Antibody Fv design against an Ada metal-binding domain-containing protein

The target was the Ada metal-binding domain-containing protein from Bacteroidales, possibly one domain of a longer chain.

Target sequence: MDEKEKIQAILNRDSQYDGVFWYGVKSTGIVCKPSCSAKIPLLKNIELFDNVEDALKNLFKLIYIR

Starting antibody Fv, heavy chain (H:) and light chain (L:), each numbered sequentially from its first residue: VH: QVQLVQSGAEVKKPGSSVKVSCKASGGSVSYDVISWVRQAPGQGLEWMGWIVIKYDAPNYAQKFQGRVIITADESSNTAYMELNSLKSEDTAVYYCAKFAYIYDPSGYPTLATFLDIWGQGTMVTVSS VL: DIVLTQTPLSLPVSLGDQASISCRSSQSLVDSDGDNSLHWYLQKPGQSPKLLIYKASNRASGVPDRFSGSGSGTDFTLKISRVEAEDLGVYFCSQGLQSPPVTFGAGTKLELK

Predicted complex (target, then binder):
Amino acid sequence: MDEKEKIQAILNRDSQYDGVFWYGVKSTGIVCKPSCSAKIPLLKNIELFDNVEDALKNLFKLIYIR
Amino acid sequence: QVQLVQSGAEVKKPGSSVKVSCKASGGSVSYDVISWVRQAPGQGLEWMGWIVIKYDAPNYAQKFQGRVIITADESSNTAYMELNSLKSEDTAVYYCAKFAYIYDPSGYPTLATFLDIWGQGTMVTVSS
Amino acid sequence: DIVLTQTPLSLPVSLGDQASISCRSSQSLVDSDGDNSLHWYLQKPGQSPKLLIYKASNRASGVPDRFSGSGSGTDFTLKISRVEAEDLGVYFCSQGLQSPPVTFGAGTKLELK
Repeated sequence: MDEKEKIQAILNRDSQYDGVFWYGVKSTGIVCKPSCSAKIPLLKNIELFDNVEDALKNLFKLIYIR
Repeated sequence: QVQLVQSGAEVKKPGSSVKVSCKASGGSVSYDVISWVRQAPGQGLEWMGWIVIKYDAPNYAQKFQGRVIITADESSNTAYMELNSLKSEDTAVYYCAKFAYIYDPSGYPTLATFLDIWGQGTMVTVSS
Repeated sequence: DIVLTQTPLSLPVSLGDQASISCRSSQSLVDSDGDNSLHWYLQKPGQSPKLLIYKASNRASGVPDRFSGSGSGTDFTLKISRVEAEDLGVYFCSQGLQSPPVTFGAGTKLELK
């Protein structure tokens, strides 16, 4: 998936991409799946990851995977 | 404060296309979500789709899928909506509008589900 | 798809009257944080819609306190305590809980008798 497709999936909360990529919220350290029910953060504060392990390495503190 | 300024009114023939622009001023909207909403004369509001300008990442309402193309140009801070195969029922005022960001109780900005800033509207008349 | 039903569609008033407008949703609009994803806009004649109330009960910046919103889940109400001439126009409710991200009610026209 390219960045554009990932952004579309996040905004649509598209569960077909759960397990395909993750996004991390830089300000909170939370890692989310595309279908996460949490409010969508300011998009400049997210980082995209192709696997959850890379997300955990890049975020100092894992709080929740949603 | 951000303002959205749209291109001028257009008169079109059935079967043609129209492309409406929406330029933001007074701040960057690169990470904002811009919606397109139309209103036929004397009618209500109809959501057509949205775009994130930075990513040129559109999404479309099912009714308009295949006829509408929403694009963006980050360098000019502008979104565009193109509607193809125009019919008389496409006669409407077309608005662009921006979703707000609001702070949650923890102080973090999140994408709201309401449109806080609207363009002035663009009248598109489709007639023979 | 979520359907929003506004009543009445036309509301004739005299200046100084109280006004009450209903918006009913086919599904609950409560999000994961407990917020109601139901918003109100006013479109004055010849103008773009403007945000009036967000998350059921919060007034947007610059909106007078004679406007109040209430309700939760599926039933929502907008009230104007004393109608002024500048309040005339069409009121729309909207939801943003579901994909697609925006659905509007049909509108309520507030107009002079």

No binding was measured: both the structures of the complexes and the verdicts on each change were computed.

The first step made one replacement in the third heavy-chain loop (CDR-H3), H:Y101L. Its predicted outcome was a large loss of binding to the target. In the starting design, H:Tyr101 packed against the target's Leu42. With leucine there, the model no longer placed the residue reliably against the target. Leucine is hydrophobic too, so the likely cost was the broad aromatic ring. The starting design remained the working design.

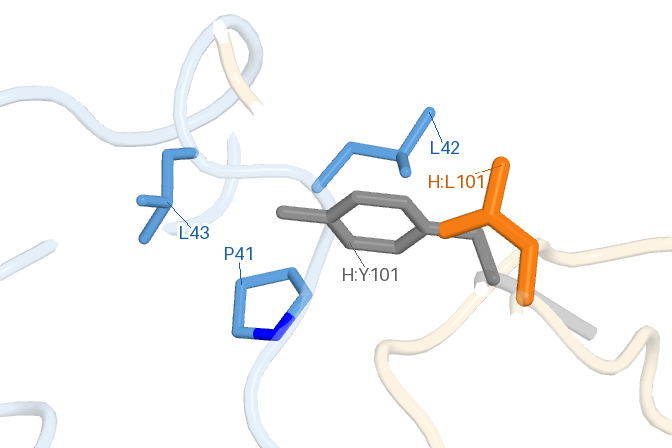
Close-up of H:Y101L with the target's Pro41, Leu42 and Leu43; the old side chain is gray, the new one orange and the target's residues blue. Throughout, dashed lines are the polar contacts of just the one model drawn; some don't hold up in repeat predictions, and the text doesn't count them.

The next step turned to CDR-H2 with H:P58T. Modelled in complex with the target, this variant was seemingly a much stronger binder. The backbone of residue 58 hydrogen-bonded to the target's Gln8 both before and after. The differences lay around it: H:Trp50 now packed on Gln8, H:Ala57 packed on Ile7, and H:Asp56 exchanged a backbone hydrogen bond to Lys4 for a salt bridge with it. L:Ser32 lost its packing on Ser37. Removing proline's rigid ring may have let the loop settle better, though that is an inference. H:Thr58 was carried forward.

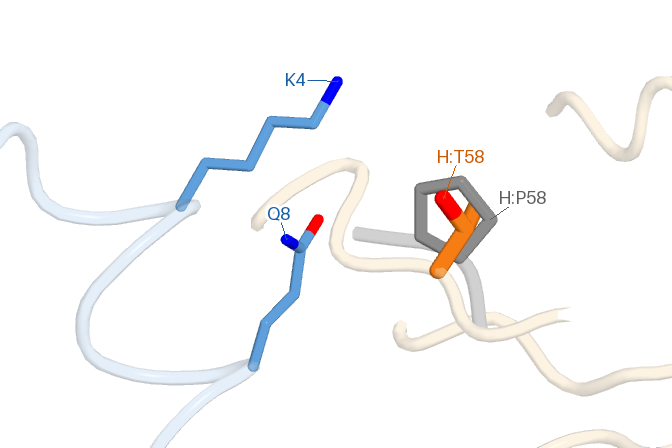
Close-up of H:P58T with the target's Lys4 and Gln8.

Two CDR-H3 replacements were then made together, H:S106R and H:T110V. The pair was predicted to strengthen binding to the target, a plain gain. H:Ser106 had made no lasting contact, and H:Arg106 only grazed the target's Thr28 and Ile30. H:Val110 packed on Lys39, as H:Thr110 had. These contacts explain little of the gain, and it can't be assigned to either replacement. Both entered the working design.

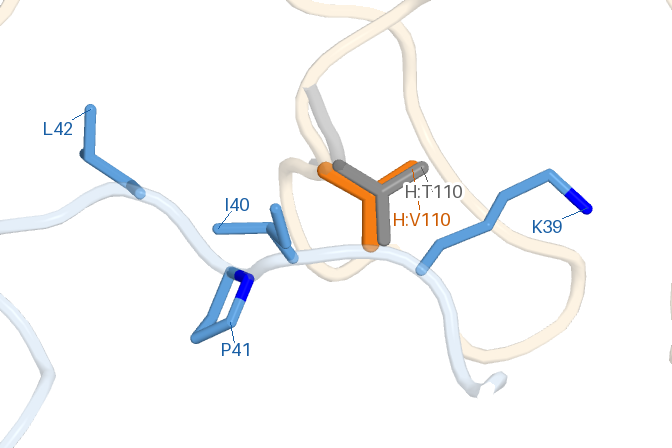
Close-up of H:T110V with the target's Lys39, Ile40, Pro41 and Leu42.

H:A57Y came next, in CDR-H2. In terms of predicted binding, it was a long step backward from the working design. H:Ala57 was a small residue packed against the target's Ile7 and Gln8. The tyrosine had no dependable modelled position there. A plausible reason is size: a bulky ring may not fit where a methyl group did. Alanine was kept.

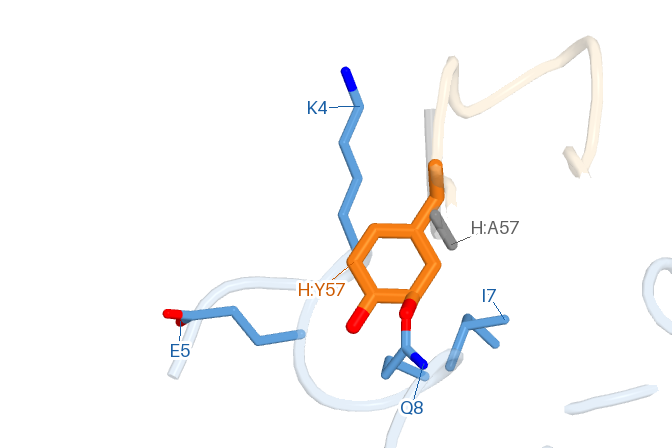
Close-up of H:A57Y with the target's Lys4, Glu5, Ile7 and Gln8.

The following step tried H:Y55E, also in CDR-H2. Recognition of the target was predicted to deteriorate sharply with this replacement. H:Tyr55 had packed on the target's Glu3 and Ile7, whereas the model gave H:Glu55 no trustworthy placement. Glutamate brings a negative charge towards the target's own Glu3, which probably counted against it. H:Tyr55 stayed in the working design.

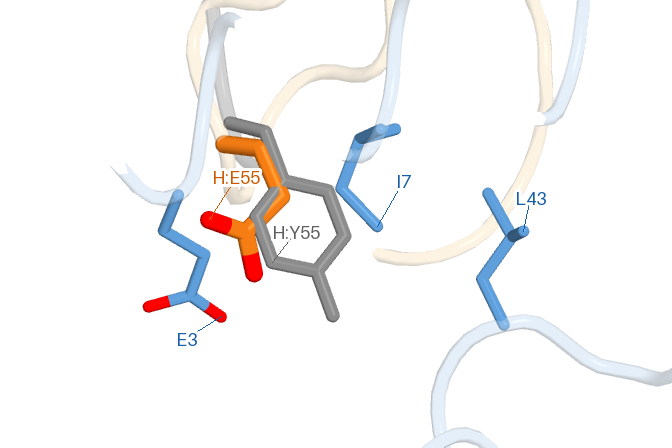
Close-up of H:Y55E with the target's Glu3, Ile7 and Leu43.

Neighbouring CDR-H3 positions were changed together in the next step, H:P109Y and H:V110T. The predicted outcome of the pair was a large loss of binding to the target. H:Tyr109 kept the backbone-to-backbone hydrogen bond with Leu42 but lost the packing that H:Pro109 had made on that residue. H:Thr110 still packed on Lys39, while nearby H:Tyr108 lost its packing on Ser27. The lost packing on Leu42 may have contributed, but the two replacements were not separated. Neither was kept.

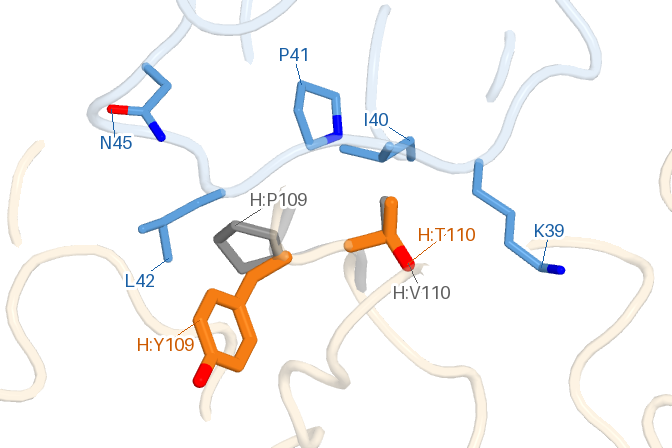
Close-up of H:V110T and H:P109Y with the target's Lys39, Ile40, Pro41, Leu42 and Asn45.

One replacement in each chain followed: H:L111P in CDR-H3 and L:D35E in CDR-L1. Modelled with the target, the double variant was seemingly a far weaker binder. H:Leu111 had packed on the target's Ile40 and paired with it through a backbone-to-backbone hydrogen bond; L:Asp35 had formed a salt bridge with Lys39. Neither new residue was confidently placed. Since L:D35E preserved the negative charge, loss of charge cannot be the explanation; proline's rigidity is a possible one. The working design was unchanged.

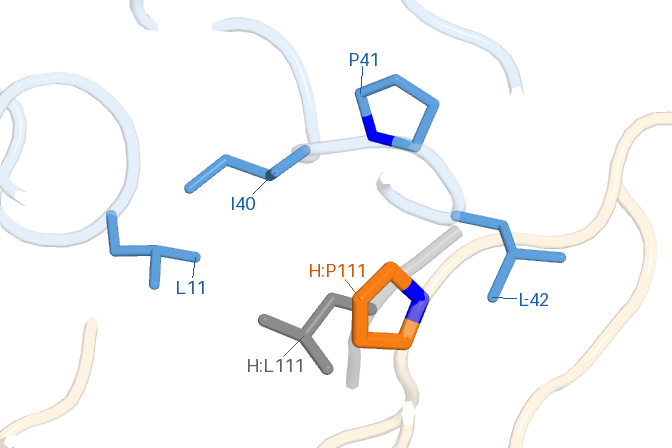
Close-up of H:L111P with the target's Leu11, Ile40, Pro41 and Leu42.

The next step combined H:V33G in CDR-H1 with H:Y108E in CDR-H3. Together they were predicted to weaken binding to the target, by a plain margin. H:Val33 had packed on Leu11; H:Gly33 made no steady contact. H:Tyr108 had packed on Ser27 and Thr28, while H:Glu108 packed on Val25 and hydrogen-bonded to Ser27 and Asn45. Packing was gained by H:Val52 on Leu11, H:Ile102 on Lys39 and H:Arg106 on Ile30. Against that, H:Thr58 lost its backbone hydrogen bond to Gln8 and H:Leu111 its packing on Ile40. The new contacts apparently did not repay the losses, and both original residues were retained.

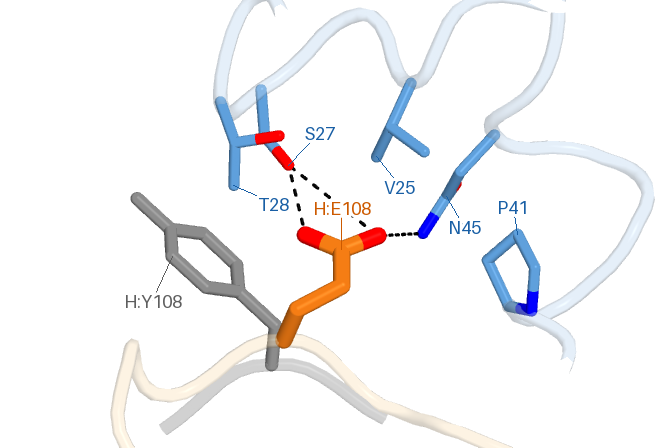
Close-up of H:Y108E with the target's Val25, Ser27, Thr28, Pro41 and Asn45.

H:Y31T in CDR-H1 and H:A57R in CDR-H2 were then tested as a pair. In terms of predicted binding, the pair fell far behind the working design. H:Tyr31 had packed on the target's Leu43 and Lys44, and H:Ala57 on Ile7 and Gln8. Neither replacement settled into a believable modelled position. Arginine is much larger than alanine, so crowding at position 57 is again a possible cause, but the loss of the Tyr31 ring could equally have contributed. The pair was dropped.

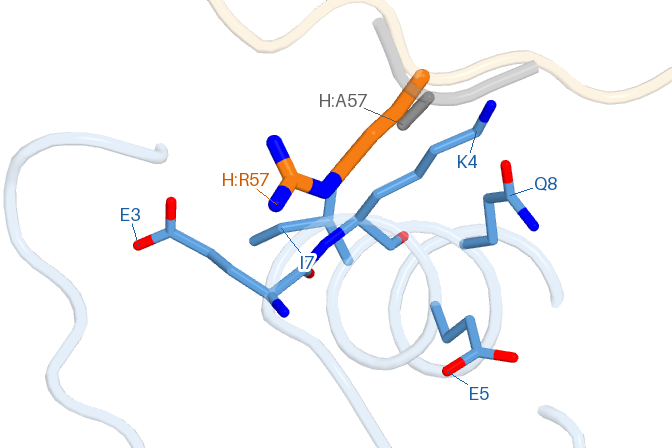
Close-up of H:A57R, laid onto the earlier design's pose, with the target's Glu3, Lys4, Glu5, Ile7 and Gln8.

Another pair followed, H:V33I in CDR-H1 and H:D56N in CDR-H2. Recognition of the target was predicted to continue essentially unaltered. H:Ile33 packed on Leu11 just as valine had. H:Asn56, lacking aspartate's charge, gave up the salt bridge and backbone hydrogen bond to Lys4 and made only slight contact with Lys4 and Gln8. L:Ser99 gained a hydrogen bond to the backbone of Leu11, while H:Pro109 lost its backbone pairing with Leu42. Gains and losses may have balanced. With no advantage shown, the pair was not carried forward.

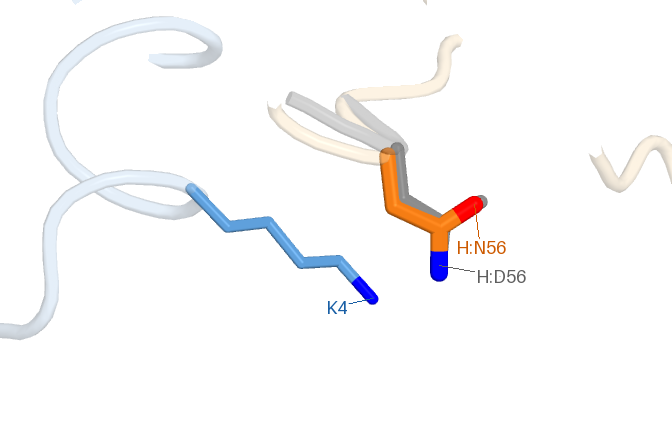
Close-up of H:D56N with the target's Lys4.

Position 56 was revisited with H:D56G, alongside H:V110D in CDR-H3. The predicted outcome was a large loss of binding to the target. H:Gly56 only brushed Lys4, without the former salt bridge or backbone hydrogen bond. H:Asp110 still packed on Lys39, as valine had, and its charge is opposite to that of lysine. The contacts therefore do not account for so large a drop, nor show which replacement caused it. The working design kept H:Asp56 and H:Val110.

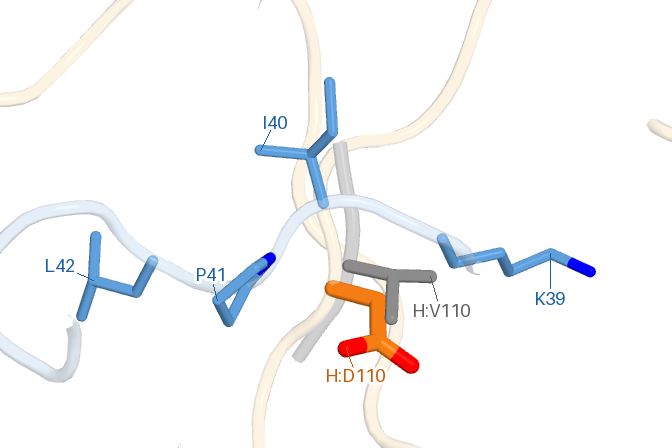
Close-up of H:V110D with the target's Lys39, Ile40, Pro41 and Leu42.

The next step paired H:Y55W in CDR-H2 with L:P101R in CDR-L3. Modelled in complex with the target, this variant was seemingly a stronger binder, by a plain margin. H:Trp55 kept tyrosine's packing on Glu3 and Ile7, added packing on Leu43, and hydrogen-bonded to Glu3. L:Arg101, like the proline before it, made no steady contact. Elsewhere, H:Tyr101 gained a hydrogen bond to the backbone of Leu43, and L:Pro100 packed on Leu11. H:Val33 lost its packing on Leu11, H:Asp56 its salt bridge with Lys4, and H:Asn59 its hydrogen bond to Asn12. Tryptophan's larger aromatic surface probably helped, although the pair was never split. Both replacements joined the working design.

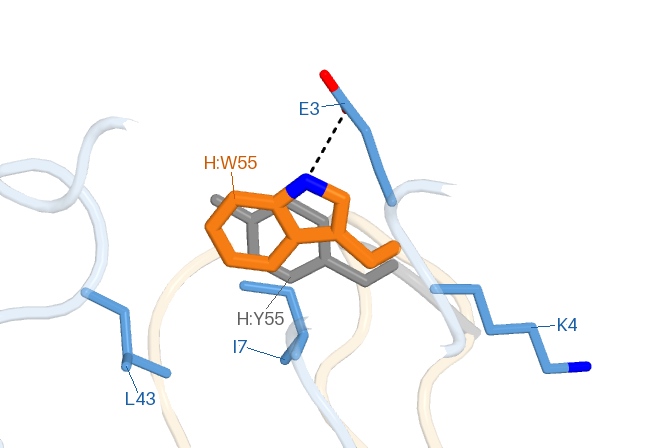
Close-up of H:Y55W with the target's Glu3, Lys4, Ile7 and Leu43.

H:Y31D in CDR-H1 and H:V110I in CDR-H3 were introduced next. The pair was predicted to weaken binding to the target greatly. H:Asp31 packed only on Lys44, where tyrosine had also covered Leu43. H:Ile110 maintained the packing on Lys39. H:Tyr101 lost its hydrogen bond to the backbone of Leu43, and L:Asp35 its salt bridge with Lys39. A small charged residue is probably a poor partner for Leu43, but the share due to each replacement is unknown. Neither was adopted.

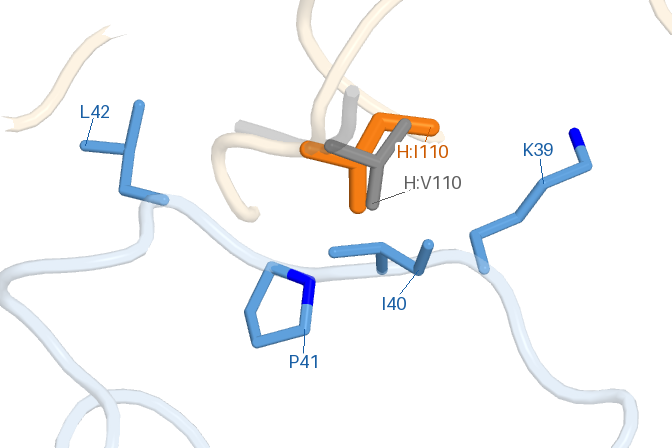
Close-up of H:V110I with the target's Lys39, Ile40, Pro41 and Leu42.

The following step joined H:R106E in CDR-H3 to L:D33P in CDR-L1. In terms of predicted binding, the pair was neither a real gain nor a real loss relative to the working design. H:Arg106 had only skimmed Ile30, and H:Glu106 made no steady contact. L:Pro33 packed on Lys39 but could not keep aspartate's salt bridge with it, and L:Ser32 lost its hydrogen bond to the backbone of Ser37. L:Asp31 and L:Asp35 still offered negative charge to Lys39, which may have softened the change. The working design stood.

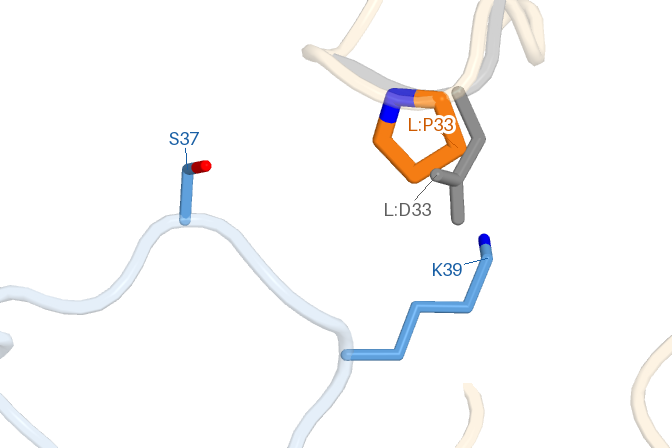
Close-up of L:D33P with the target's Ser37 and Lys39.

H:Y31F in CDR-H1 and H:Y108G in CDR-H3 were then replaced together. Recognition of the target was predicted to carry on much as before. H:Phe31 packed on Leu43 and Lys44 just as tyrosine had, suggesting that the ring matters more there than the hydroxyl. H:Gly108 lost the packing on Ser27 and Thr28, but neighbouring H:Gly107 gained a backbone hydrogen bond to Ser27. The pair was not carried forward.

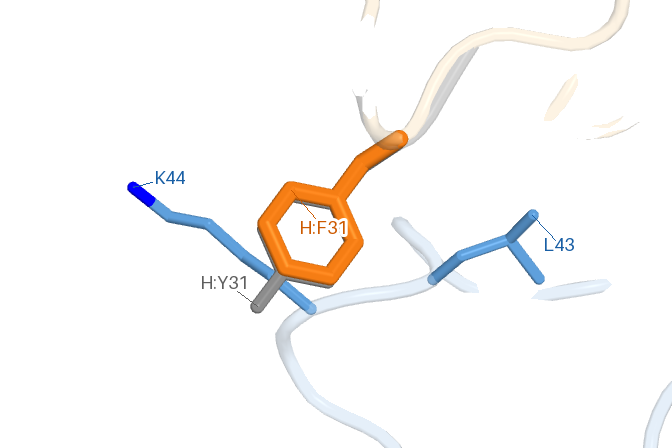
Close-up of H:Y31F with the target's Leu43 and Lys44.

The best design overall was therefore the one carrying H:P58T, H:S106R, H:T110V, H:Y55W and L:P101R, predicted to bind far better than the starting design.

Final design, both chains: VH: QVQLVQSGAEVKKPGSSVKVSCKASGGSVSYDVISWVRQAPGQGLEWMGWIVIKWDATNYAQKFQGRVIITADESSNTAYMELNSLKSEDTAVYYCAKFAYIYDPRGYPVLATFLDIWGQGTMVTVSS VL: DIVLTQTPLSLPVSLGDQASISCRSSQSLVDSDGDNSLHWYLQKPGQSPKLLIYKASNRASGVPDRFSGSGSGTDFTLKISRVEAEDLGVYFCSQGLQSPRVTFGAGTKLELK

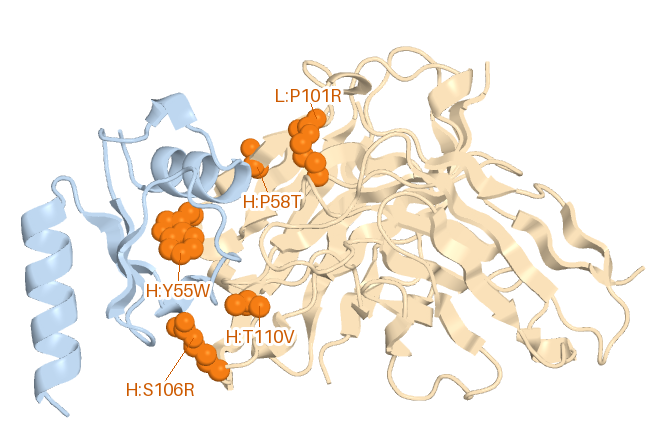
The whole final complex, with the target in pale blue, the binder in pale orange and the side chains that differ from the start as orange spheres.

For this target, the predictions favor aromatic side chains over its hydrophobic patches: tyrosine at H:101 against Leu42 and Leu43, a ring at H:31 against Leu43 and Lys44, and tryptophan at H:55 against Glu3, Ile7 and Leu43. Glutamate at H:55 was clearly disfavored. At H:57, beside Ile7 and Gln8, a small residue looks best: tyrosine failed alone, and arginine failed within a pair. Threonine is preferred to proline at H:58, the clearest single gain.

In CDR-H3, H:Pro109 and H:Leu111 are worth keeping for their packing and backbone pairing with Leu42 and Ile40, though their replacements were tested only in pairs. Valine at H:110 belonged to a favorable pair, but contact with Lys39 alone is a poor guide there, since variants that kept it still fell back. H:108 appears more tolerant, as glycine was neutral in company with H:Y31F. Around Lys39, acidic light-chain residues at 31, 33 and 35 supply matching charge; losing the one at 33 was tolerated in a pair. The roles of H:Arg106 and L:Arg101 remain unresolved, because neither made firm contact and neither was tested alone.